# Nanobody variants against a bacterial DUF4329 domain-containing protein

The target, a bacterial DUF4329 domain-containing protein: MLAALTLIALSLLLHGPTATLPPQSEHAAALQWLARAQRLSFATDREYCGYLGRTAEGEIGFTQMQRGGHDGCTPLLPDTGLKLIASMHTHGAYDPDVPAEFPTALDIASDAREGVNGYISTPGGRLWYVDGTAQVAIQLCGLGCMPQDPAFHAGDDGPIRMTYSRAQLLRLEASH

The starting nanobody, numbered sequentially along its chain: EVQLVESGGGLVQAGGSLRLSCVASGIYKPDSPMAWYRQPPGNERDWVATIYGGIIMYADSVKGRFTVSRDNAKNTLYLQMNSLEPEDTATYYCWDAGNQIWGQGTLVTVSS

All structures and binding effects described here were predicted by computation, and none was measured.

## CDR2 and its neighbours

The first round combined S32A, T50P and G53N in the nanobody, and the variant ranked far lower than the starting design. Ser32 and Gly53 had only grazed the target's Leu21 and Gln24, respectively, whereas Thr50 had hydrogen-bonded to the backbone of target Leu140. No reliable binding pose remained. Proline lacks the hydroxyl and fits poorly in a strand, which made it a plausible cause.

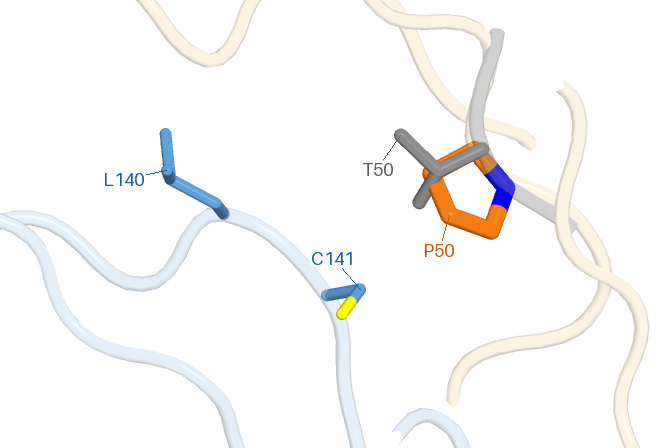
T50P overlaid on the earlier pose, with the old side chain in gray, the new one in orange, and target Leu140 and Cys141 in blue. Each close-up shows one of several predicted models, with close polar atoms joined by dashes; the text follows the consensus of the predictions, so the two can differ.

T50I with Y52F was predicted to impair binding severely. The binder's Tyr52 had rested against target His27 and hydrogen-bonded to the backbone of Pro22. Both replacements roughly preserved shape while removing a hydroxyl, so the failure to place this variant with confidence suggested that one or both hydrogen bonds mattered.

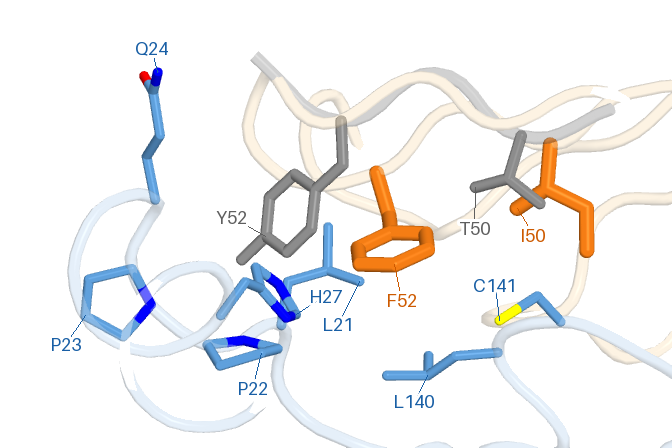
Y52F and T50I, with target residues including Pro22, His27 and Leu140.

With T50L and Y52N, predicted affinity was again much lower, and no dependable complex emerged. Leucine could not reproduce the bond to target Leu140. Asparagine, although polar, was probably too short to replace a tyrosine that reached both Pro22 and His27 on the target.

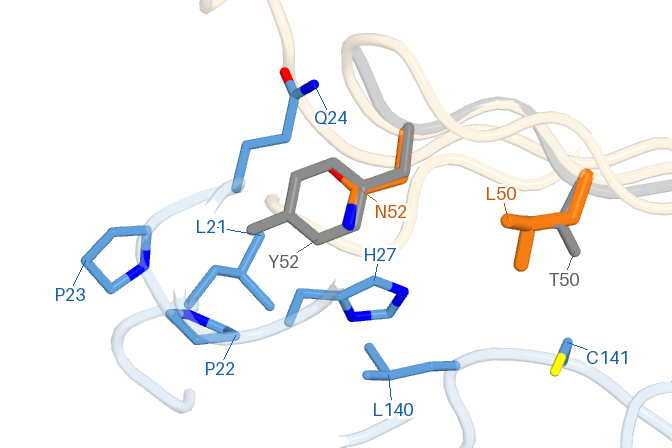
Y52N and T50L laid onto the earlier pose, near target Pro22, His27 and Leu140.

The pair G53Y and I55L ranked lower than the incumbent, which was still the starting design. Tyr53 packed against target Gln24, and the binder's Trp95 gained a contact with target Thr163. However, Ile55 had lain against Gln24 and Ala28 on the target helix, while Leu55 merely brushed Leu31. That loss may have outweighed the gains.

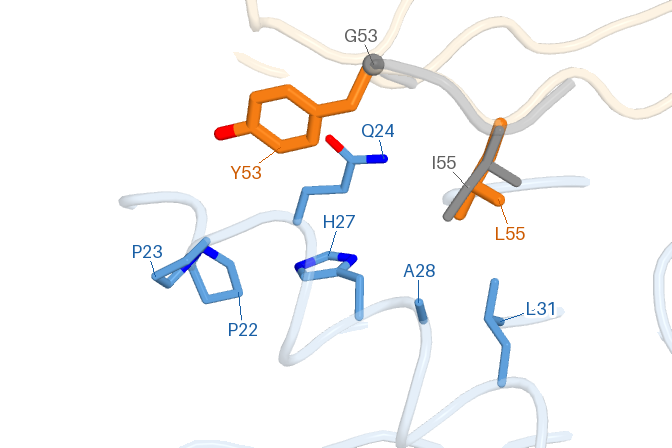
I55L and G53Y beside target Gln24, His27, Ala28 and Leu31.

## Across the three CDRs

The modelled interface deteriorated sharply with G53L, W95L and Q100L. In CDR3, Trp95 had packed against target Met162, and Gln100 had touched target Thr163 while hydrogen-bonding to the backbone of Pro17. Leucines offered neither the broad ring nor the amide, and the one at position 53 added bulk near target Gln24. Any of these could have explained why the pose became uncertain.

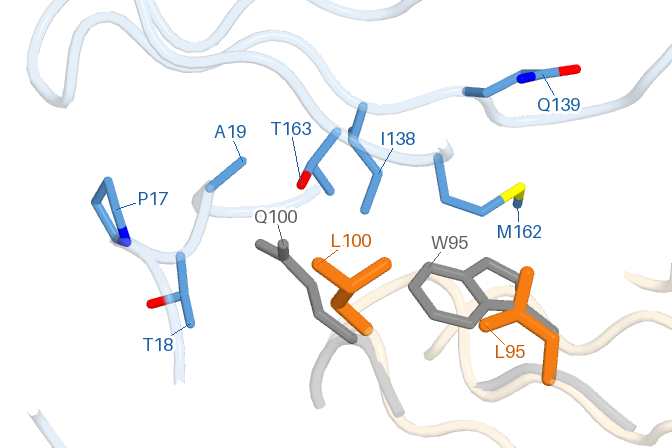
Q100L and W95L superimposed on the earlier pose, with target Pro17, Met162 and Thr163.

P33K, G53Y and I55W together were expected to reduce affinity greatly. The binder's Pro33 had contacted the nonpolar target Leu21, an unpromising partner for a charge, and tryptophan may have been too large for the place Ile55 held against the helix. The variant could not be positioned reliably. Since Tyr53 had allowed a pose before, suspicion fell more on the other two replacements.

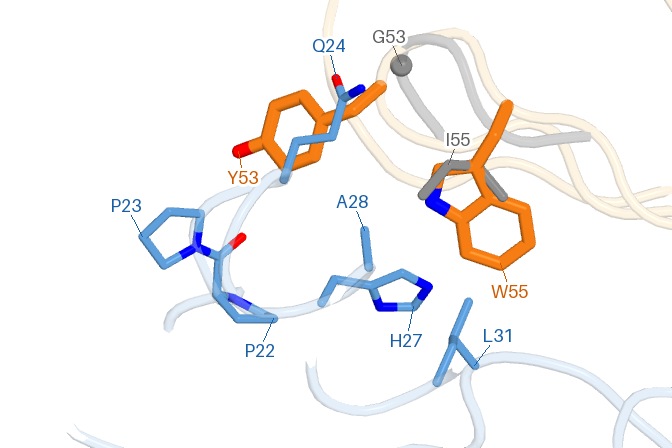
I55W and G53Y laid onto the earlier pose, facing target Gln24, His27 and Ala28.

M57T, made alone, ranked far higher and became the incumbent. Met57 had contacted target Cys141 and Cys145, and the smaller threonine kept only Cys145. Elsewhere, the binder's Glu44, Trp47 and Tyr52 gained contacts with target Pro159, Leu143 and Gln24, respectively, while Gln100 lost its bond to target Pro17. Removing a long, flexible side chain may have let the whole face settle more comfortably.

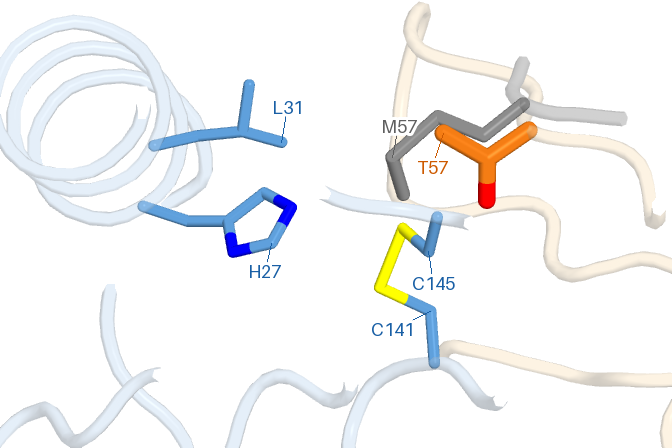
M57T with target His27, Leu31, Cys141 and Cys145.

## The CDR2 turn and CDR3

On the Thr57 background, G53K with G98N gave much lower predicted affinity. The glycines had made only glancing contact, Gly53 with target Gln24 and Gly98 with target Leu21, so lost contacts hardly explained the absence of a credible pose. Glycine permits backbone angles that other residues disfavor, and the CDR2 turn may have relied on that freedom.

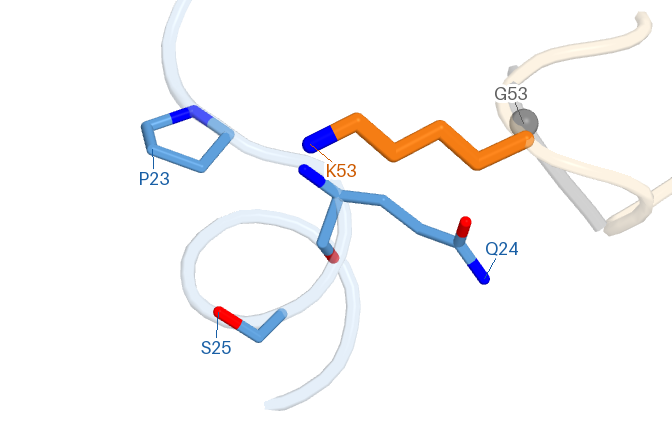
G53K overlaid on the earlier pose, near target Pro23, Gln24 and Ser25.

The round with G98A and Q100E also ranked far lower. In the incumbent, Gln100 lay against target Thr18 and Ile138 and hydrogen-bonded to the backbone of Ala19. Glutamate has nearly the same shape, but it is charged and lacks the amide donor. That seemed a likelier reason for the unresolved pose than an added methyl near target Leu21, although the two were not separated.

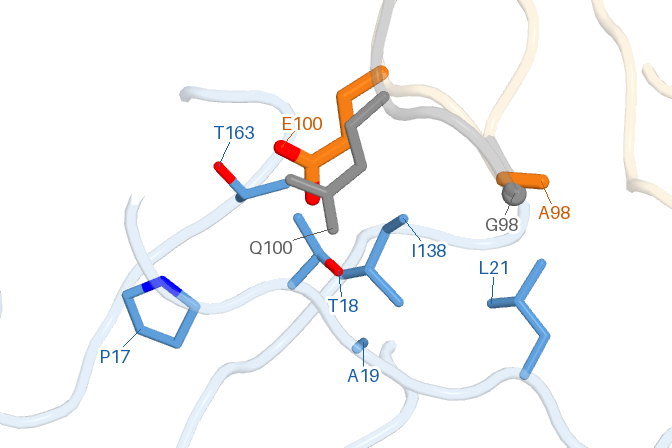
Q100E and G98A among target Thr18, Ala19, Leu21 and Ile138.

G53R and G54L were predicted to impair binding heavily. The backbone of the binder's Gly54 had hydrogen-bonded to target Gln24, which Gly53 just grazed. Two large side chains may have distorted this turn, and no trustworthy pose was found.

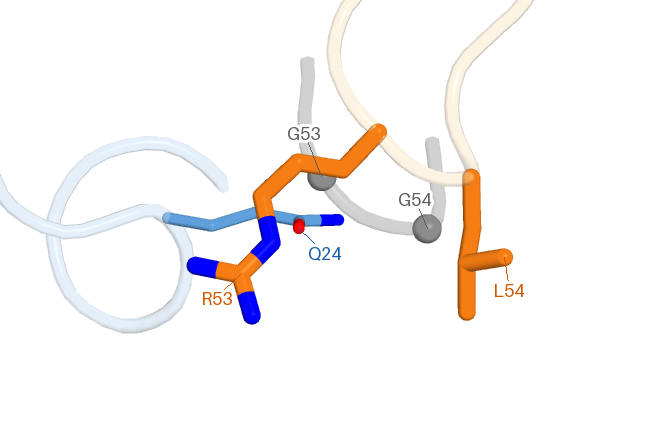
G53R and G54L next to target Gln24.

Q100I by itself lowered predicted affinity substantially. Isoleucine kept the packing against target Thr18 and Ile138 and added Thr163, but it could not bond to Ala19. The binder's Glu44 and Tyr52 also lost their contacts with target Pro159 and Gln24. This site apparently suited a flexible, neutral, polar side chain better than a branched hydrophobic one.

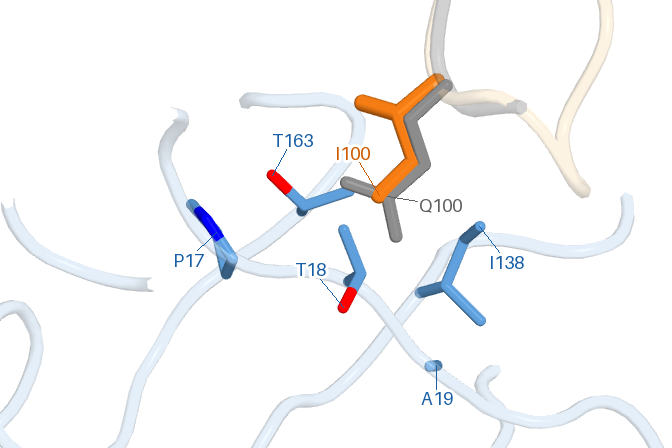
Q100I with target Pro17, Thr18, Ala19, Ile138 and Thr163.

## Around the target's Leu21 and helix

With Y28T, I55T and G98T, the modelled interface improved, and all three replacements were carried forward. Position 55 shifted its packing from target Ala28 to His27, a reasonable neighbour for a small polar side chain. Thr98 only skimmed target Leu21, as glycine had, and position 28 had no persistent contact before or after. The binder lost Glu44's contact with target Pro159 and Gln100's bond to target Ala19, so neither appeared indispensable. The contacts did not clearly explain the gain.

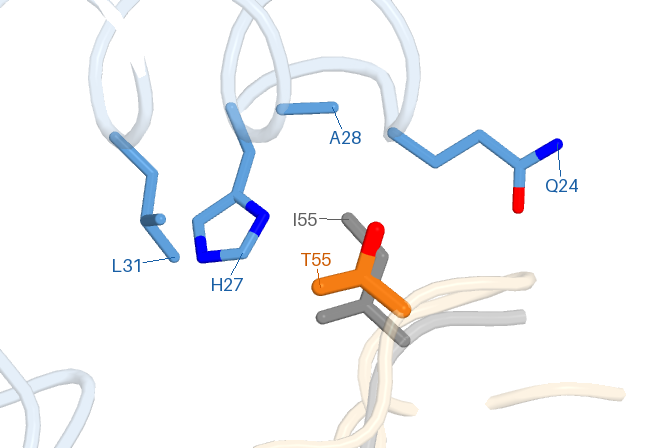
I55T against target Gln24, His27, Ala28 and Leu31.

Adding D31N and A97V left the ranking essentially unchanged, and the incumbent stayed. Position 31 remained at the fringe of target Gln24. Val97 packed against target Leu21, where alanine had only brushed Leu21 and Ile138. The binder's Gln100 traded target Thr18 for Thr163, and Ile101 reached target His15, with no evident net benefit.

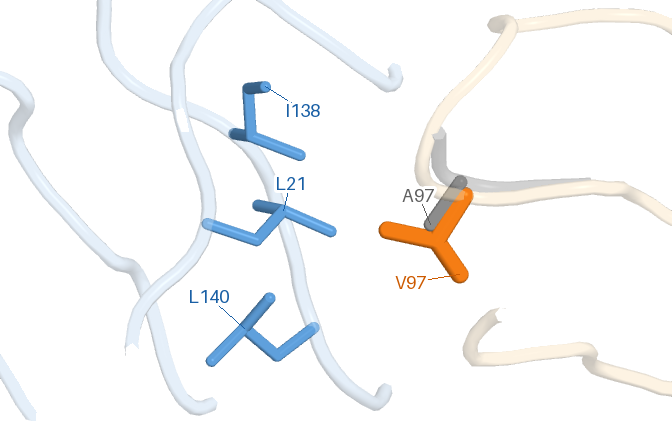
A97V with target Leu21, Ile138 and Leu140.

The combination of D31N, G53R and G54F ranked far lower. Bulky residues again replaced the glycines beside target Gln24, including Gly54 with its backbone hydrogen bond, and again no convincing pose remained. D31N had been tolerated in the preceding round, which pointed to the turn as the problem.

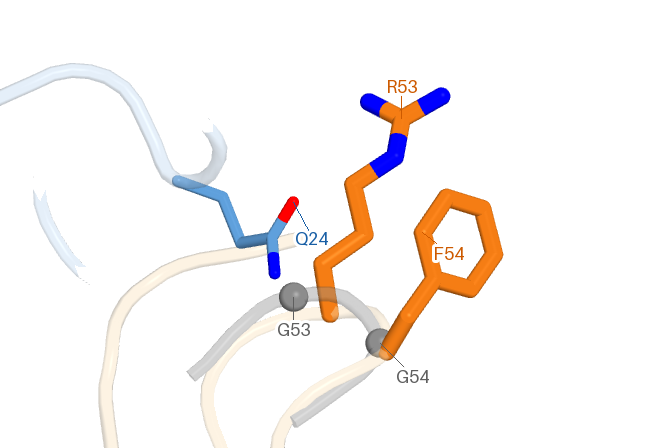
G53R and G54F alongside target Gln24.

P33M with A97V was expected to enhance affinity, and this variant became the incumbent. Where Pro33 had contacted only target Leu21, methionine also reached His27 and Leu140. Val97 turned alanine's light touches on target Leu21 and Ile138 into packing. The binder's Tyr52 gained target Pro23 and gave up packing against Pro22 and Leu140, though its hydrogen bond survived. Fuller coverage of this hydrophobic patch probably helped. A97V had brought no gain alongside D31N, hinting at Met33 or the pairing as the source.

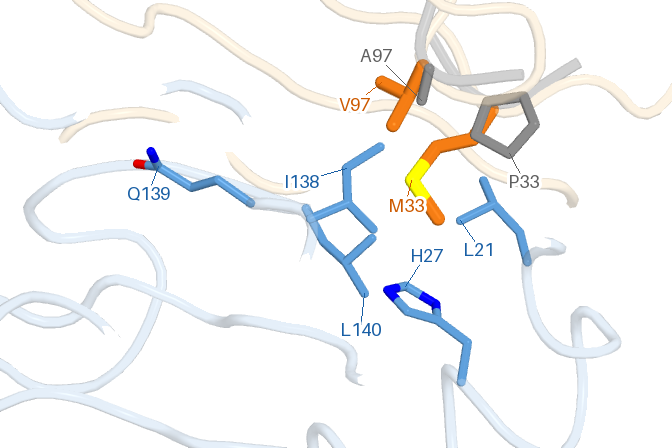
P33M and A97V with target Leu21, His27, Ile138, Gln139 and Leu140.

Y52V and G53L made the modelled interface deteriorate markedly. Tyr52 had spanned target Pro23, Gln24 and His27 while bonding to the backbone of Pro22. Valine had neither that reach nor a hydroxyl, and Leu53 may also have strained the turn near target Gln24. The nanobody could no longer be placed with any certainty.

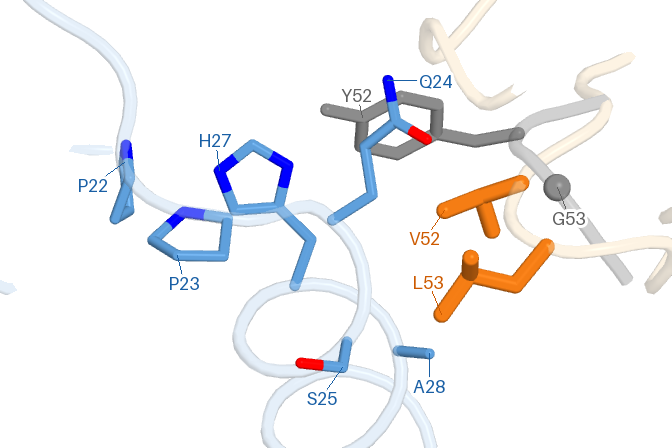
Y52V and G53L near target Pro22, Pro23, Gln24 and His27.

## The interface as a whole

The best design carried Y28T, P33M, I55T, M57T, A97V and G98T. It ranked far higher than the start, and its interface was predicted with confidence.

Its sequence: EVQLVESGGGLVQAGGSLRLSCVASGITKPDSMMAWYRQPPGNERDWVATIYGGTITYADSVKGRFTVSRDNAKNTLYLQMNSLEPEDTATYYCWDVTNQIWGQGTLVTVSS

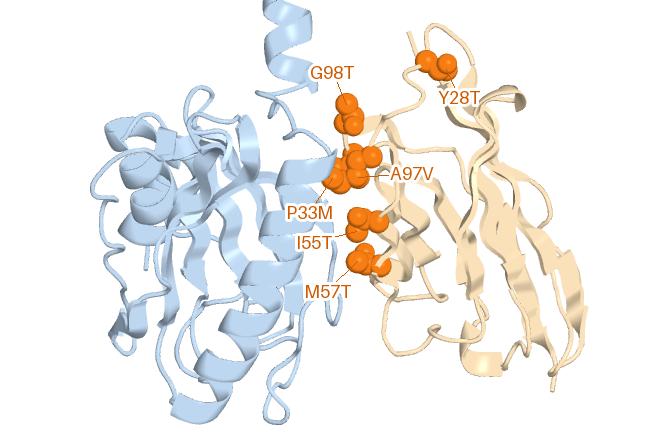
The whole final complex, with the target in pale blue, the binder in pale orange and the side chains that differ from the start as orange spheres.

The predictions favored a binder that hydrogen-bonded to the target backbone, through Thr50 to Leu140 and through Tyr52 to Pro22. They also favored nonpolar side chains, Met33 and Val97, over the target's Leu21, Ile138 and Leu140. The binder's aromatic Tyr37, Trp95 and Trp102 gathered around target Met162, and Trp47 covered target Cys141, Gly142 and Cys145, although none was tested alone. The clearest preferences, from single replacements, were for small threonine over methionine at binder position 57 and polar glutamine over isoleucine at 100. Threonine also suited position 55 beside the target helix, as part of a combination.

The predictions argued against removing the hydroxyls at binder positions 50 and 52, putting an aliphatic or acidic residue at 100, or placing leucine or tryptophan at 55. Every variant that replaced Gly53, with or without Gly54, also ranked lower. Those replacements always came with others, but keeping both glycines was the safer reading.